# Fitting a nanobody to the strands and loop of a HicA toxin

This site on a type II toxin-antitoxin system HicA family toxin asks a binder to handle several kinds of chemistry at once. Its strands place an aspartate and several histidines among greasy valines, while an adjoining loop holds an arginine between two prolines. A nanobody has to cover the nonpolar patches without stranding the polar groups.

All structures and effects described here come from computation, and none was measured. Numbering runs sequentially along each chain, with no antibody numbering scheme.

Target: MPKLAPLDWKRLVRVFEADGFTIDHHHGSHIVMVKDGVPRPVVIPKRKDVARFIIANNMRTAGMTKERFFKLLDG

Starting nanobody: DVQLQESGGGSVQAGGSLTLSCTASGLTSNSYFLGWYRQAPGKERELIATISRPGRALYKDSVQGRFIITRDNTGDNTKSTVTLQMNRLKPEDTAVYYCNTNDIISGVQTWGQGTRVTVSS

Modelled complex:
């Protein structure tokens, strides 16, 4: 399984959309995404190199495993 | 400074209802979500519901359909009142309930002092 590395924000948005999140709004330089049954929003900074710890925190919010994350990222 | 104050806790028999209230002041544009956490004895504090400034509510599955969070933004944008209507209460809902906001950019959290809810069987 690949290591978690910095990623473009647009790819992250697509991963979380594939996991059932929808964009709630743009908050300054951040995208706020929500999903029914998940009480905490996913918050993604609009950067080409979103840091690994931010990706990991959003995966934790979503209850997403690394395995599921990379499946959705690839495809 | 953001300040949060909870009220409405108490004791109720299983199947009963309670309404919690949280008054918030000193809110900023980054205090977009207000929420309720709870902490049962011996357990970690868990987020159970949030509500956005326009009123979009998000719930943890364990309370979905039983709890209703609402938000009243009367007055200026720095103040709000948030309520949590808790219905069909179960003994496992026994906890200290905390009002919370999270700065959506910095991640800094502000907490109230908590209000105790006891549900007896």
């Amino acid at each position: 399984m690949p290591k978690l590395a910095p990623l473009d924000w647009k790819r992250l948005v697509r991963v979380f959309e594939a996991d059932g999140f929808t964009i709630d709004h743009h908050h300054g330089s951040h995208i706020v995404m929500v999903k029914d049954g998940v009480p905490r929003p996913v918050v993604i900074p609009k950067r080409k190199d979103v840091a690994r710890f931010i990706i990991a925190n959003n995966m934790r919010t979503a209850g997403m495993t690394k395995e599921r994350f990379f499946k959705l990222l690839d495809g | 400074d953001v300040q949060l104050q909870e009220s409405g806790g108490g004791s109720v028999q299983a199947g009963g209802s309670l309404t919690l209230s949280c008054t918030a002041s000193g809110l900023t544009s980054n205090s977009y979500f207000l929420g309720w956490y709870r902490q049962a004895p011996g357990k970690e504090r868990e987020l159970i519901a949030t509500i956005s400034r326009p009123g979009r509510a998000l719930y943890k599955d364990s309370v979905q359909g039983r709890f209703i969070i609402t938000r009243d933004n009367t007055g200026d944008n720095t103040k709000s009142t948030v309520t949590l209507q808790m219905n069909r209460l179960k003994p496992e809902d026994t906890a200290v309930y905390y009002c919370n906001t999270n700065d959506i950019i910095s991640g800094v959290q502000t907490w109230g002092q908590g209000t105790r809810v006891t549900v007896s069987s």

Each step mutated the nanobody that was best so far, the incumbent.

## Around the target's Asp24 and His27

Step 1 combined p.Arg56Phe, p.Tyr59Leu, p.Asn102Glu and p.Ile104Asn, and predicted binding was far weaker. Arg56 had formed a salt bridge with the target's Asp24, and Ile104 had rested against its His27. Losing both a charge pair and a nonpolar contact could explain this, but the variant had no reliable pose to check.

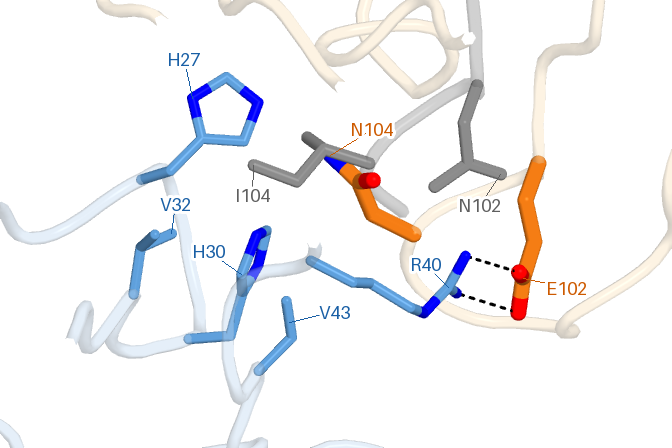
The p.Ile104Asn and p.Asn102Glu mutations with target His27, His30, Val32, Arg40 and Val43; old side chains are gray, new ones orange and target residues blue. Throughout, dashed lines are the polar contacts of just the one model drawn; the text follows the consensus of the predictions, so the two can differ.

Step 2, p.Ser31Asn, lowered predicted affinity. Ser31 in CDR1 had no lasting target contact and the variant could not be placed confidently, so the contacts offer no explanation.

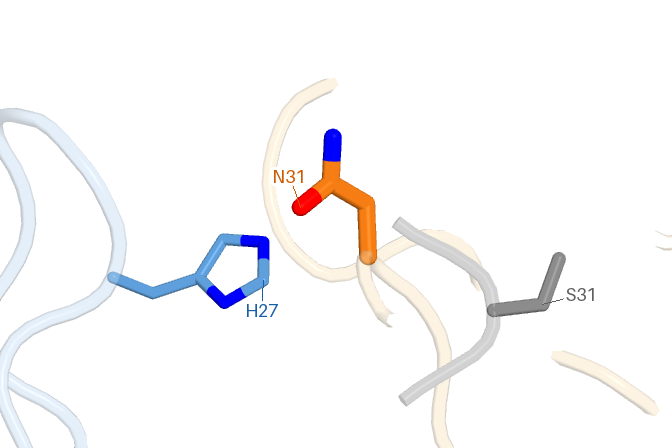
The p.Ser31Asn variant overlaid on the earlier pose, with target His27.

Next door, p.Asn30Ser came out behind in the prediction in step 3. Asn30 had hydrogen-bonded to the target's His27. The shorter serine may not reach as far, though its pose was uncertain.

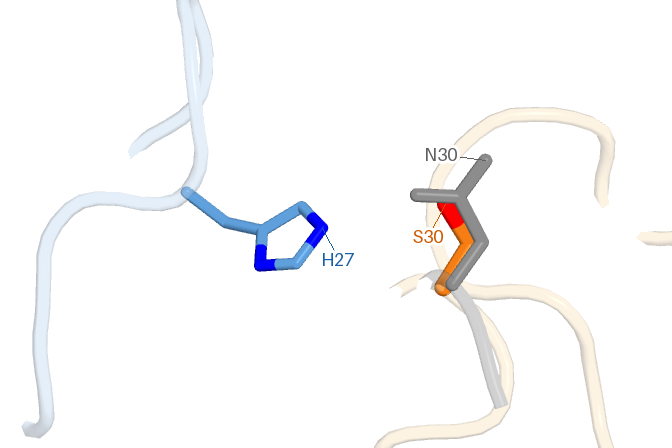
The p.Asn30Ser mutation with target His27.

In step 4, p.Thr50Phe, p.Tyr59Phe, p.Ile104Val and p.Gln109Tyr together made the modelled interaction much weaker. Thr50 had hydrogen-bonded to the backbone of the target's Pro39, which a phenylalanine side chain cannot do. With four changes and no dependable pose, that is only one suspect.

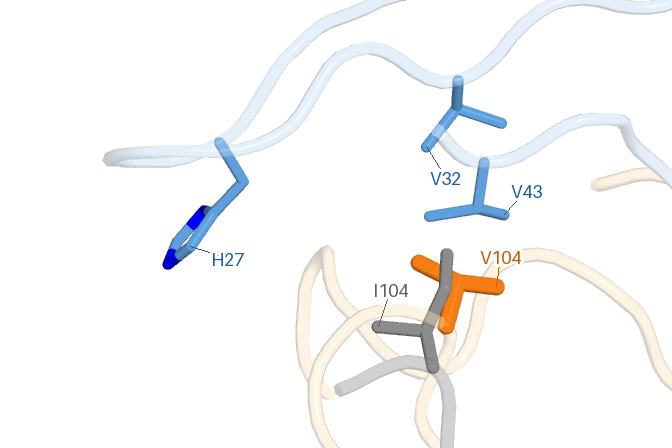
The p.Ile104Val mutation with target His27, Val32 and Val43.

Step 5 brought p.Asn30Pro, p.Ile105Pro, p.Val108Ala and p.Gln109Glu, and predicted affinity fell. The prolines replaced Asn30's hydrogen-bonding amide and the isoleucine that lay against the target's His27 and His30. They may also have bent the loops, but no convincing pose emerged.

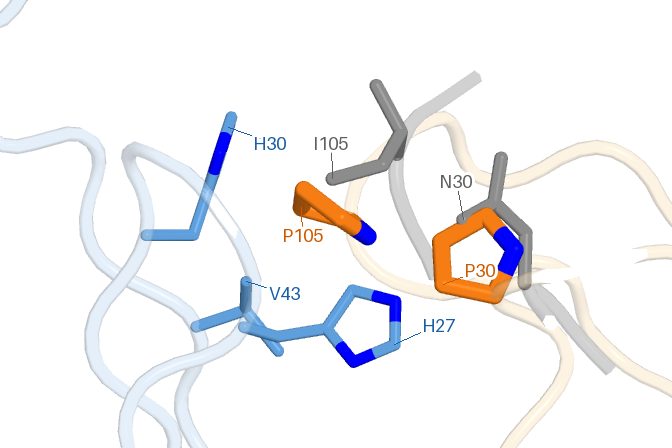
The variant with p.Ile105Pro and p.Asn30Pro overlaid on the earlier pose, with target His27, His30 and Val43.

With p.Ser29Glu in step 6, predicted binding was essentially unchanged. Both residues hydrogen-bonded to the target's His27 through their backbone, which probably explains why the side chain mattered little. The starting design remained the incumbent.

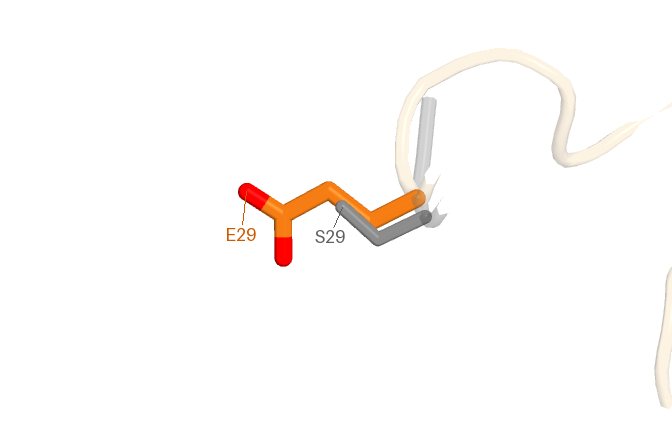
The p.Ser29Glu mutation, with no target residue near enough to draw.

## The target's Pro41 and Arg40

Step 7 tried p.Phe33Ile, and the modelled interaction got weaker. The phenylalanine had covered the target's Val32 and Pro41. Flat aromatic rings sit well against proline, and branched isoleucine may be a poor substitute, although its placement was unresolved.

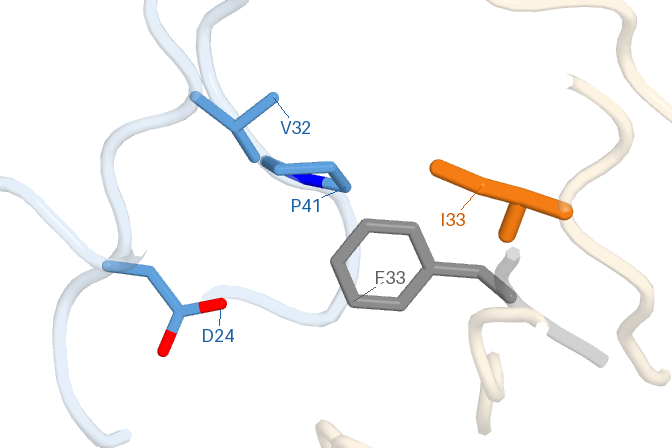
The p.Phe33Ile mutation with target Asp24, Val32 and Pro41.

Step 8 tried p.Asn102Arg, and the modelled interaction got stronger, making this the incumbent. Asn102 in CDR3 had no steady partner, whereas the arginine lay near the target's Arg40. Two positive charges would normally repel. Arginines can stack their flat ends, but the contacts do not really explain the gain.

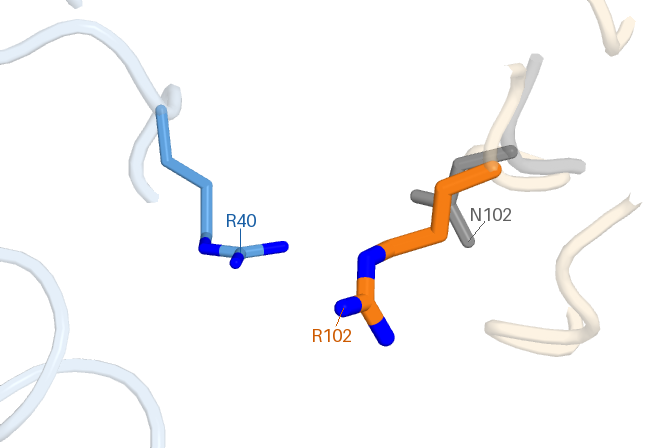
The p.Asn102Arg mutation with target Arg40.

## CDR1 and the target's histidines

Predicted affinity was far lower after p.Asn30Leu in step 9. Leucine is about the size of asparagine but cannot make its hydrogen bond to the target's His27, which suggests that filling the space was not enough. The variant had no trustworthy pose.

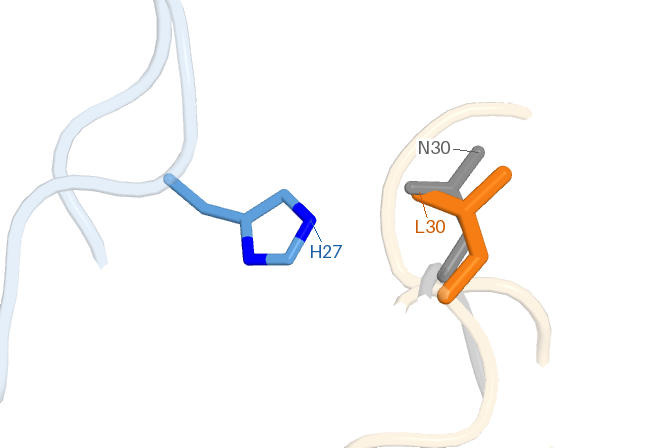
The p.Asn30Leu mutation with target His27.

Step 10, p.Tyr32Asn, weakened predicted binding. The tyrosine had leaned on the target's His25 and His27, while asparagine only grazed His25. A small amide probably lacks the surface to span both histidines.

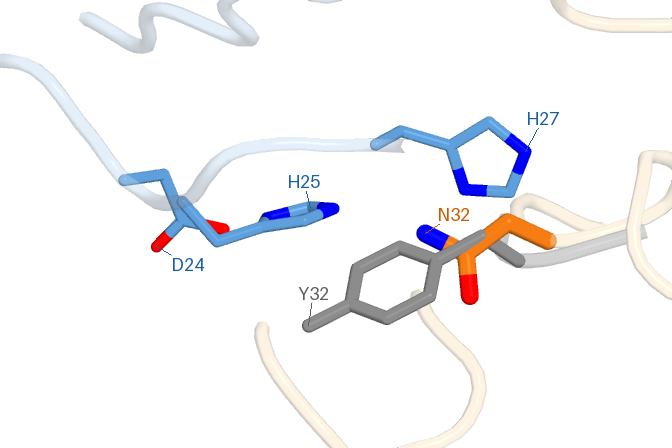
The p.Tyr32Asn mutation with target Asp24, His25 and His27.

In step 11, p.Asn30Ala came out behind in the prediction. The hydrogen bond to the target's His27 gave way to a faint touch. Together with serine and leucine, this suggests that the position needed asparagine's combination of reach and polarity.

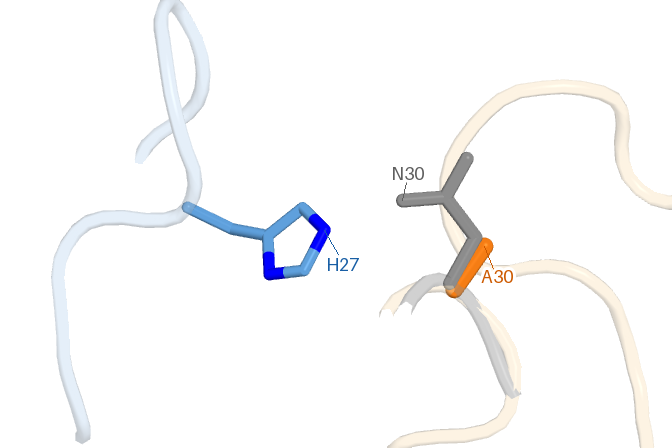
The p.Asn30Ala mutation with target His27.

Step 12 bundled p.Asn30Glu, p.Tyr59Met, p.Arg102Leu and p.Ile105Met, and predicted binding dropped sharply. It replaced Asn30, the recently gained Arg102 and the isoleucine against the target's His27 and His30. No pose was credible, and the blame cannot be divided.

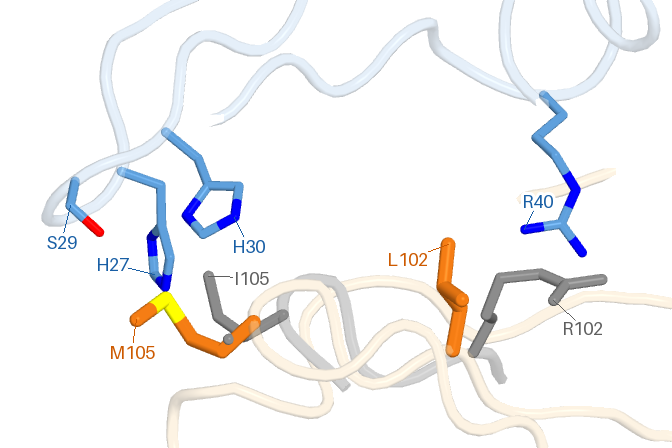
The p.Ile105Met and p.Arg102Leu mutations with target His27, Ser29, His30 and Arg40.

The modelled interaction was much weaker with p.Tyr32Leu in step 13. Where tyrosine had covered the target's His25 and His27, leucine merely brushed His25 and Val32. The binder's Ile105 also lost His27, though its Leu58 gained contact with the target's Arg40. Since polar and greasy replacements both fell short, the broad ring was probably what counted.

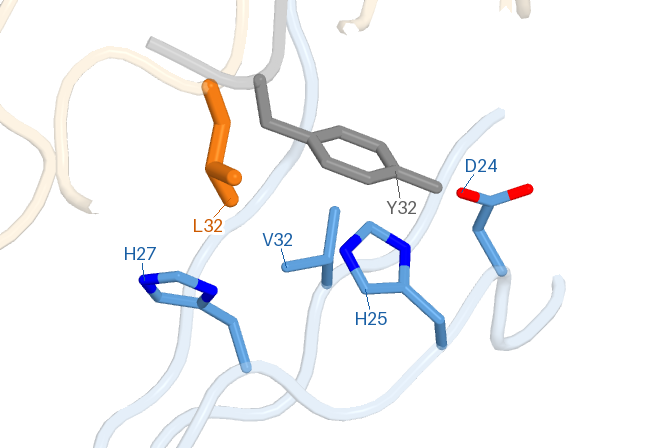
The p.Tyr32Leu mutation with target Asp24, His25, His27 and Val32.

Step 14 joined p.Ser31Asn, p.Phe33Trp, p.Pro54Gly and p.Tyr59Leu, and predicted affinity rose, so all four entered the incumbent. Asn31 gained a hydrogen bond to the target's His27, and Trp33 kept phenylalanine's contact with Pro41 but not with Val32. Positions 54 and 59 still made little or no contact.

Elsewhere, the binder's Leu58 reached the target's Arg40, its Asp61 formed a backbone-to-backbone hydrogen bond with Gly37, and its Ile104 left His27. No single mutation can take the credit, especially as p.Ser31Asn alone had lost ground in an earlier background.

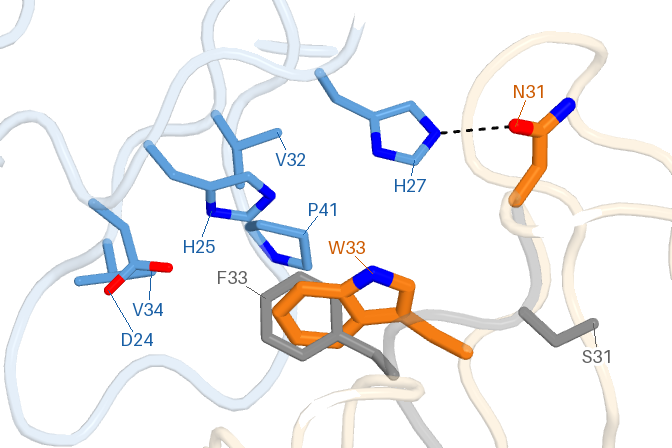
The p.Phe33Trp and p.Ser31Asn mutations with target Asp24, His25, His27, Val32, Val34 and Pro41.

## CDR2 and the target's loop

Step 15, p.Leu58Val, left predicted binding far weaker. Leu58 had nestled against the target's Val34, Pro39, Arg40 and Pro41. Valine is nonpolar too, but one carbon shorter, and may be unable to bridge strand and loop. Its pose was not reliably defined.

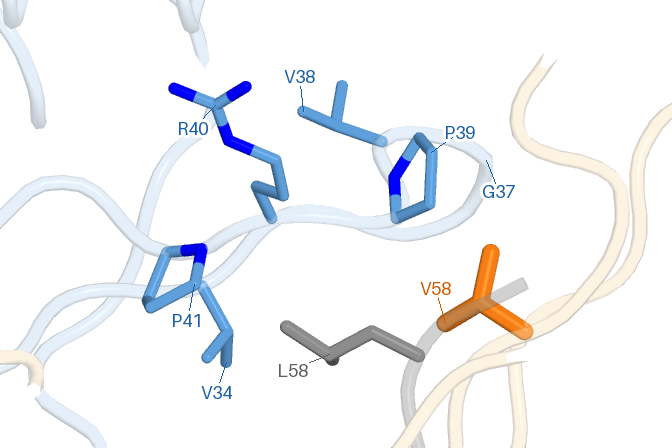
The p.Leu58Val mutation with target Val34, Gly37, Val38, Pro39, Arg40 and Pro41.

Step 16 made p.Asn31His, p.Gly54Asp, p.Leu59Tyr and p.Arg102Asp, and came out behind in the prediction. His31 touched the target's His27 without asparagine's hydrogen bond, while positions 54 and 59 stayed peripheral. Asp102 formed a salt bridge with the target's Arg40, against which Arg102 had been resting. An attractive charge pair was thus not enough to carry this combination.

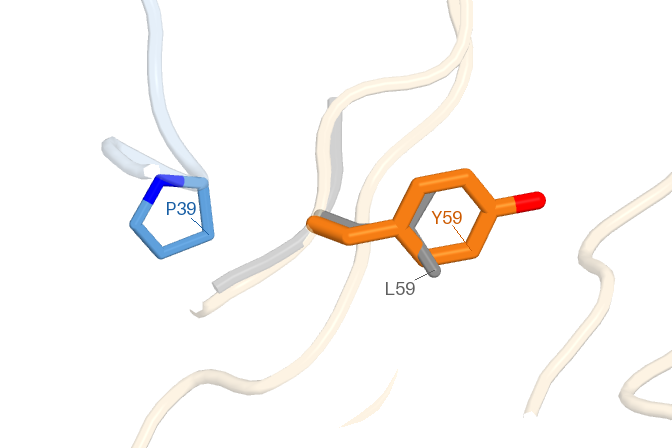
The p.Leu59Tyr mutation with target Pro39.

Step 17, p.Ser52Gly, left predicted binding stronger, and the variant became the incumbent. Neither residue held a steady target contact, so the contacts give no reason. Glycine's flexibility may have let CDR2 settle more comfortably.

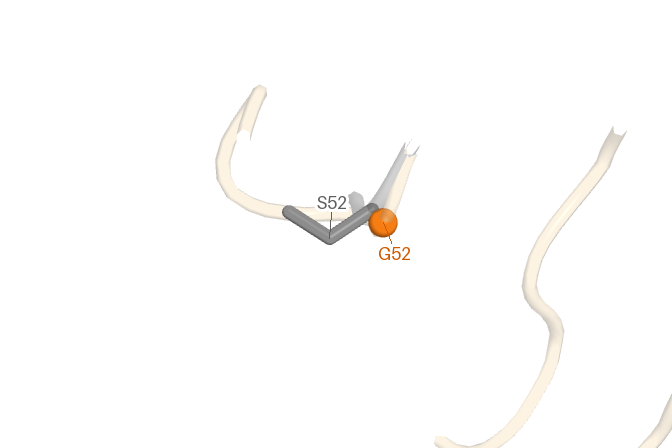
The p.Ser52Gly mutation, with no target residue within drawing range.

With p.Asn31Asp, p.Trp33Phe, p.Leu58Ser and p.Ile104Pro in step 18, predicted affinity was much lower. All four original residues had engaged the target: Asn31 at His27, Trp33 at Pro41, Leu58 across strand and loop, and Ile104 now at Val43. No firm pose was found, but step 15 makes the loss of leucine a likely contributor.

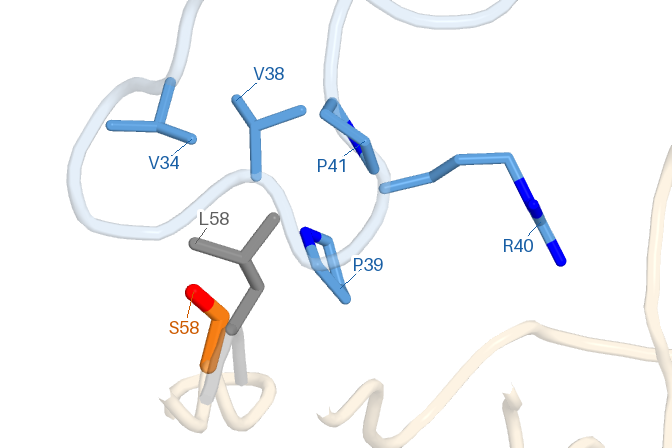
The p.Leu58Ser mutation with target Val34, Val38, Pro39, Arg40 and Pro41.

In step 19, p.Leu58Thr made the modelled interaction far weaker, again without a dependable pose. Threonine shares valine's short, branched shape and adds a hydroxyl. Like valine and serine, it presumably could not reproduce leucine's reach across the target's Val34 and loop.

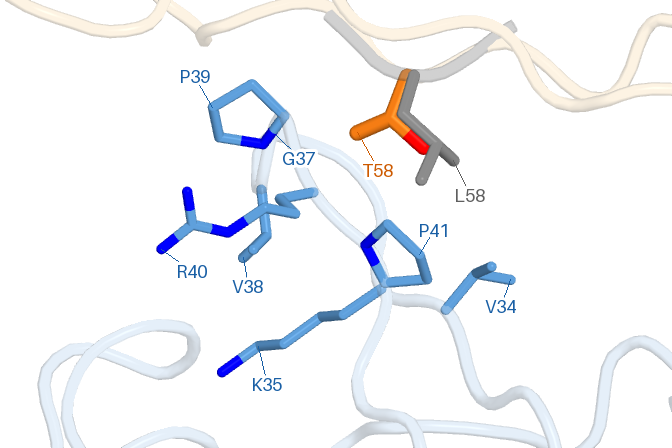
The p.Leu58Thr variant overlaid on the earlier pose, with target Val34, Lys35, Gly37, Val38, Pro39, Arg40 and Pro41.

## The interface as a whole

The best design came from step 17 and carried p.Ser31Asn, p.Phe33Trp, p.Ser52Gly, p.Pro54Gly, p.Tyr59Leu and p.Asn102Arg. Its predicted binding was far stronger than the starting design's, with moderate confidence in the modelled interface.

Final nanobody: DVQLQESGGGSVQAGGSLTLSCTASGLTSNNYWLGWYRQAPGKERELIATIGRGGRALLKDSVQGRFIITRDNTGDNTKSTVTLQMNRLKPEDTAVYYCNTRDIISGVQTWGQGTRVTVSS

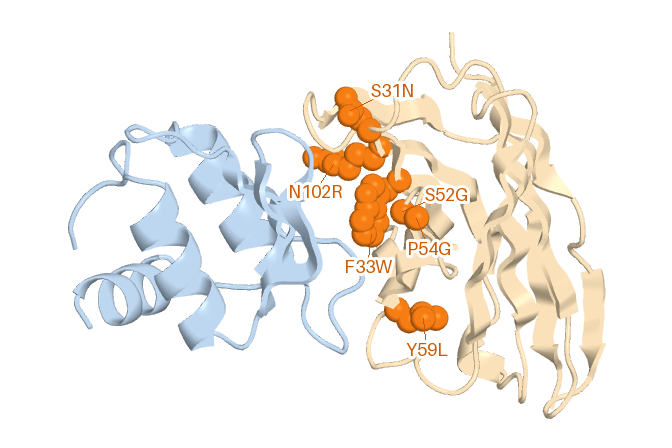
The final complex, with the target pale blue, the binder pale orange and side chains that differ from the start as orange spheres.

The predictions favored a binder that gripped the target's loop, with Leu58 spanning Val34 and Pro39 through Pro41, and an aromatic ring at binder position 33 against Pro41. Around them, the binder's Leu47 and Lys60 lay against Pro39, Thr50 hydrogen-bonded to its backbone, Tyr37 hydrogen-bonded to Arg40, and Asp61 and Gln64 held the backbone of Gly37. On the strands, the binder's Arg56 paired with Asp24, Asn31 bonded to His27, and Ile104 and Ile105 covered Val43 and His30. These supporting contacts were not tested singly, apart from the earlier loss with Asn31 alone.

The predictions also favored binder Arg102 over asparagine and Gly52 over serine, for reasons the contacts left open. Asn30 and Tyr32 beat every replacement tried, although neither was among the final design's main contacts. The changes to avoid, by these predictions, were shortening Leu58, removing the ring at position 32 or 33, and giving up the amide at position 30.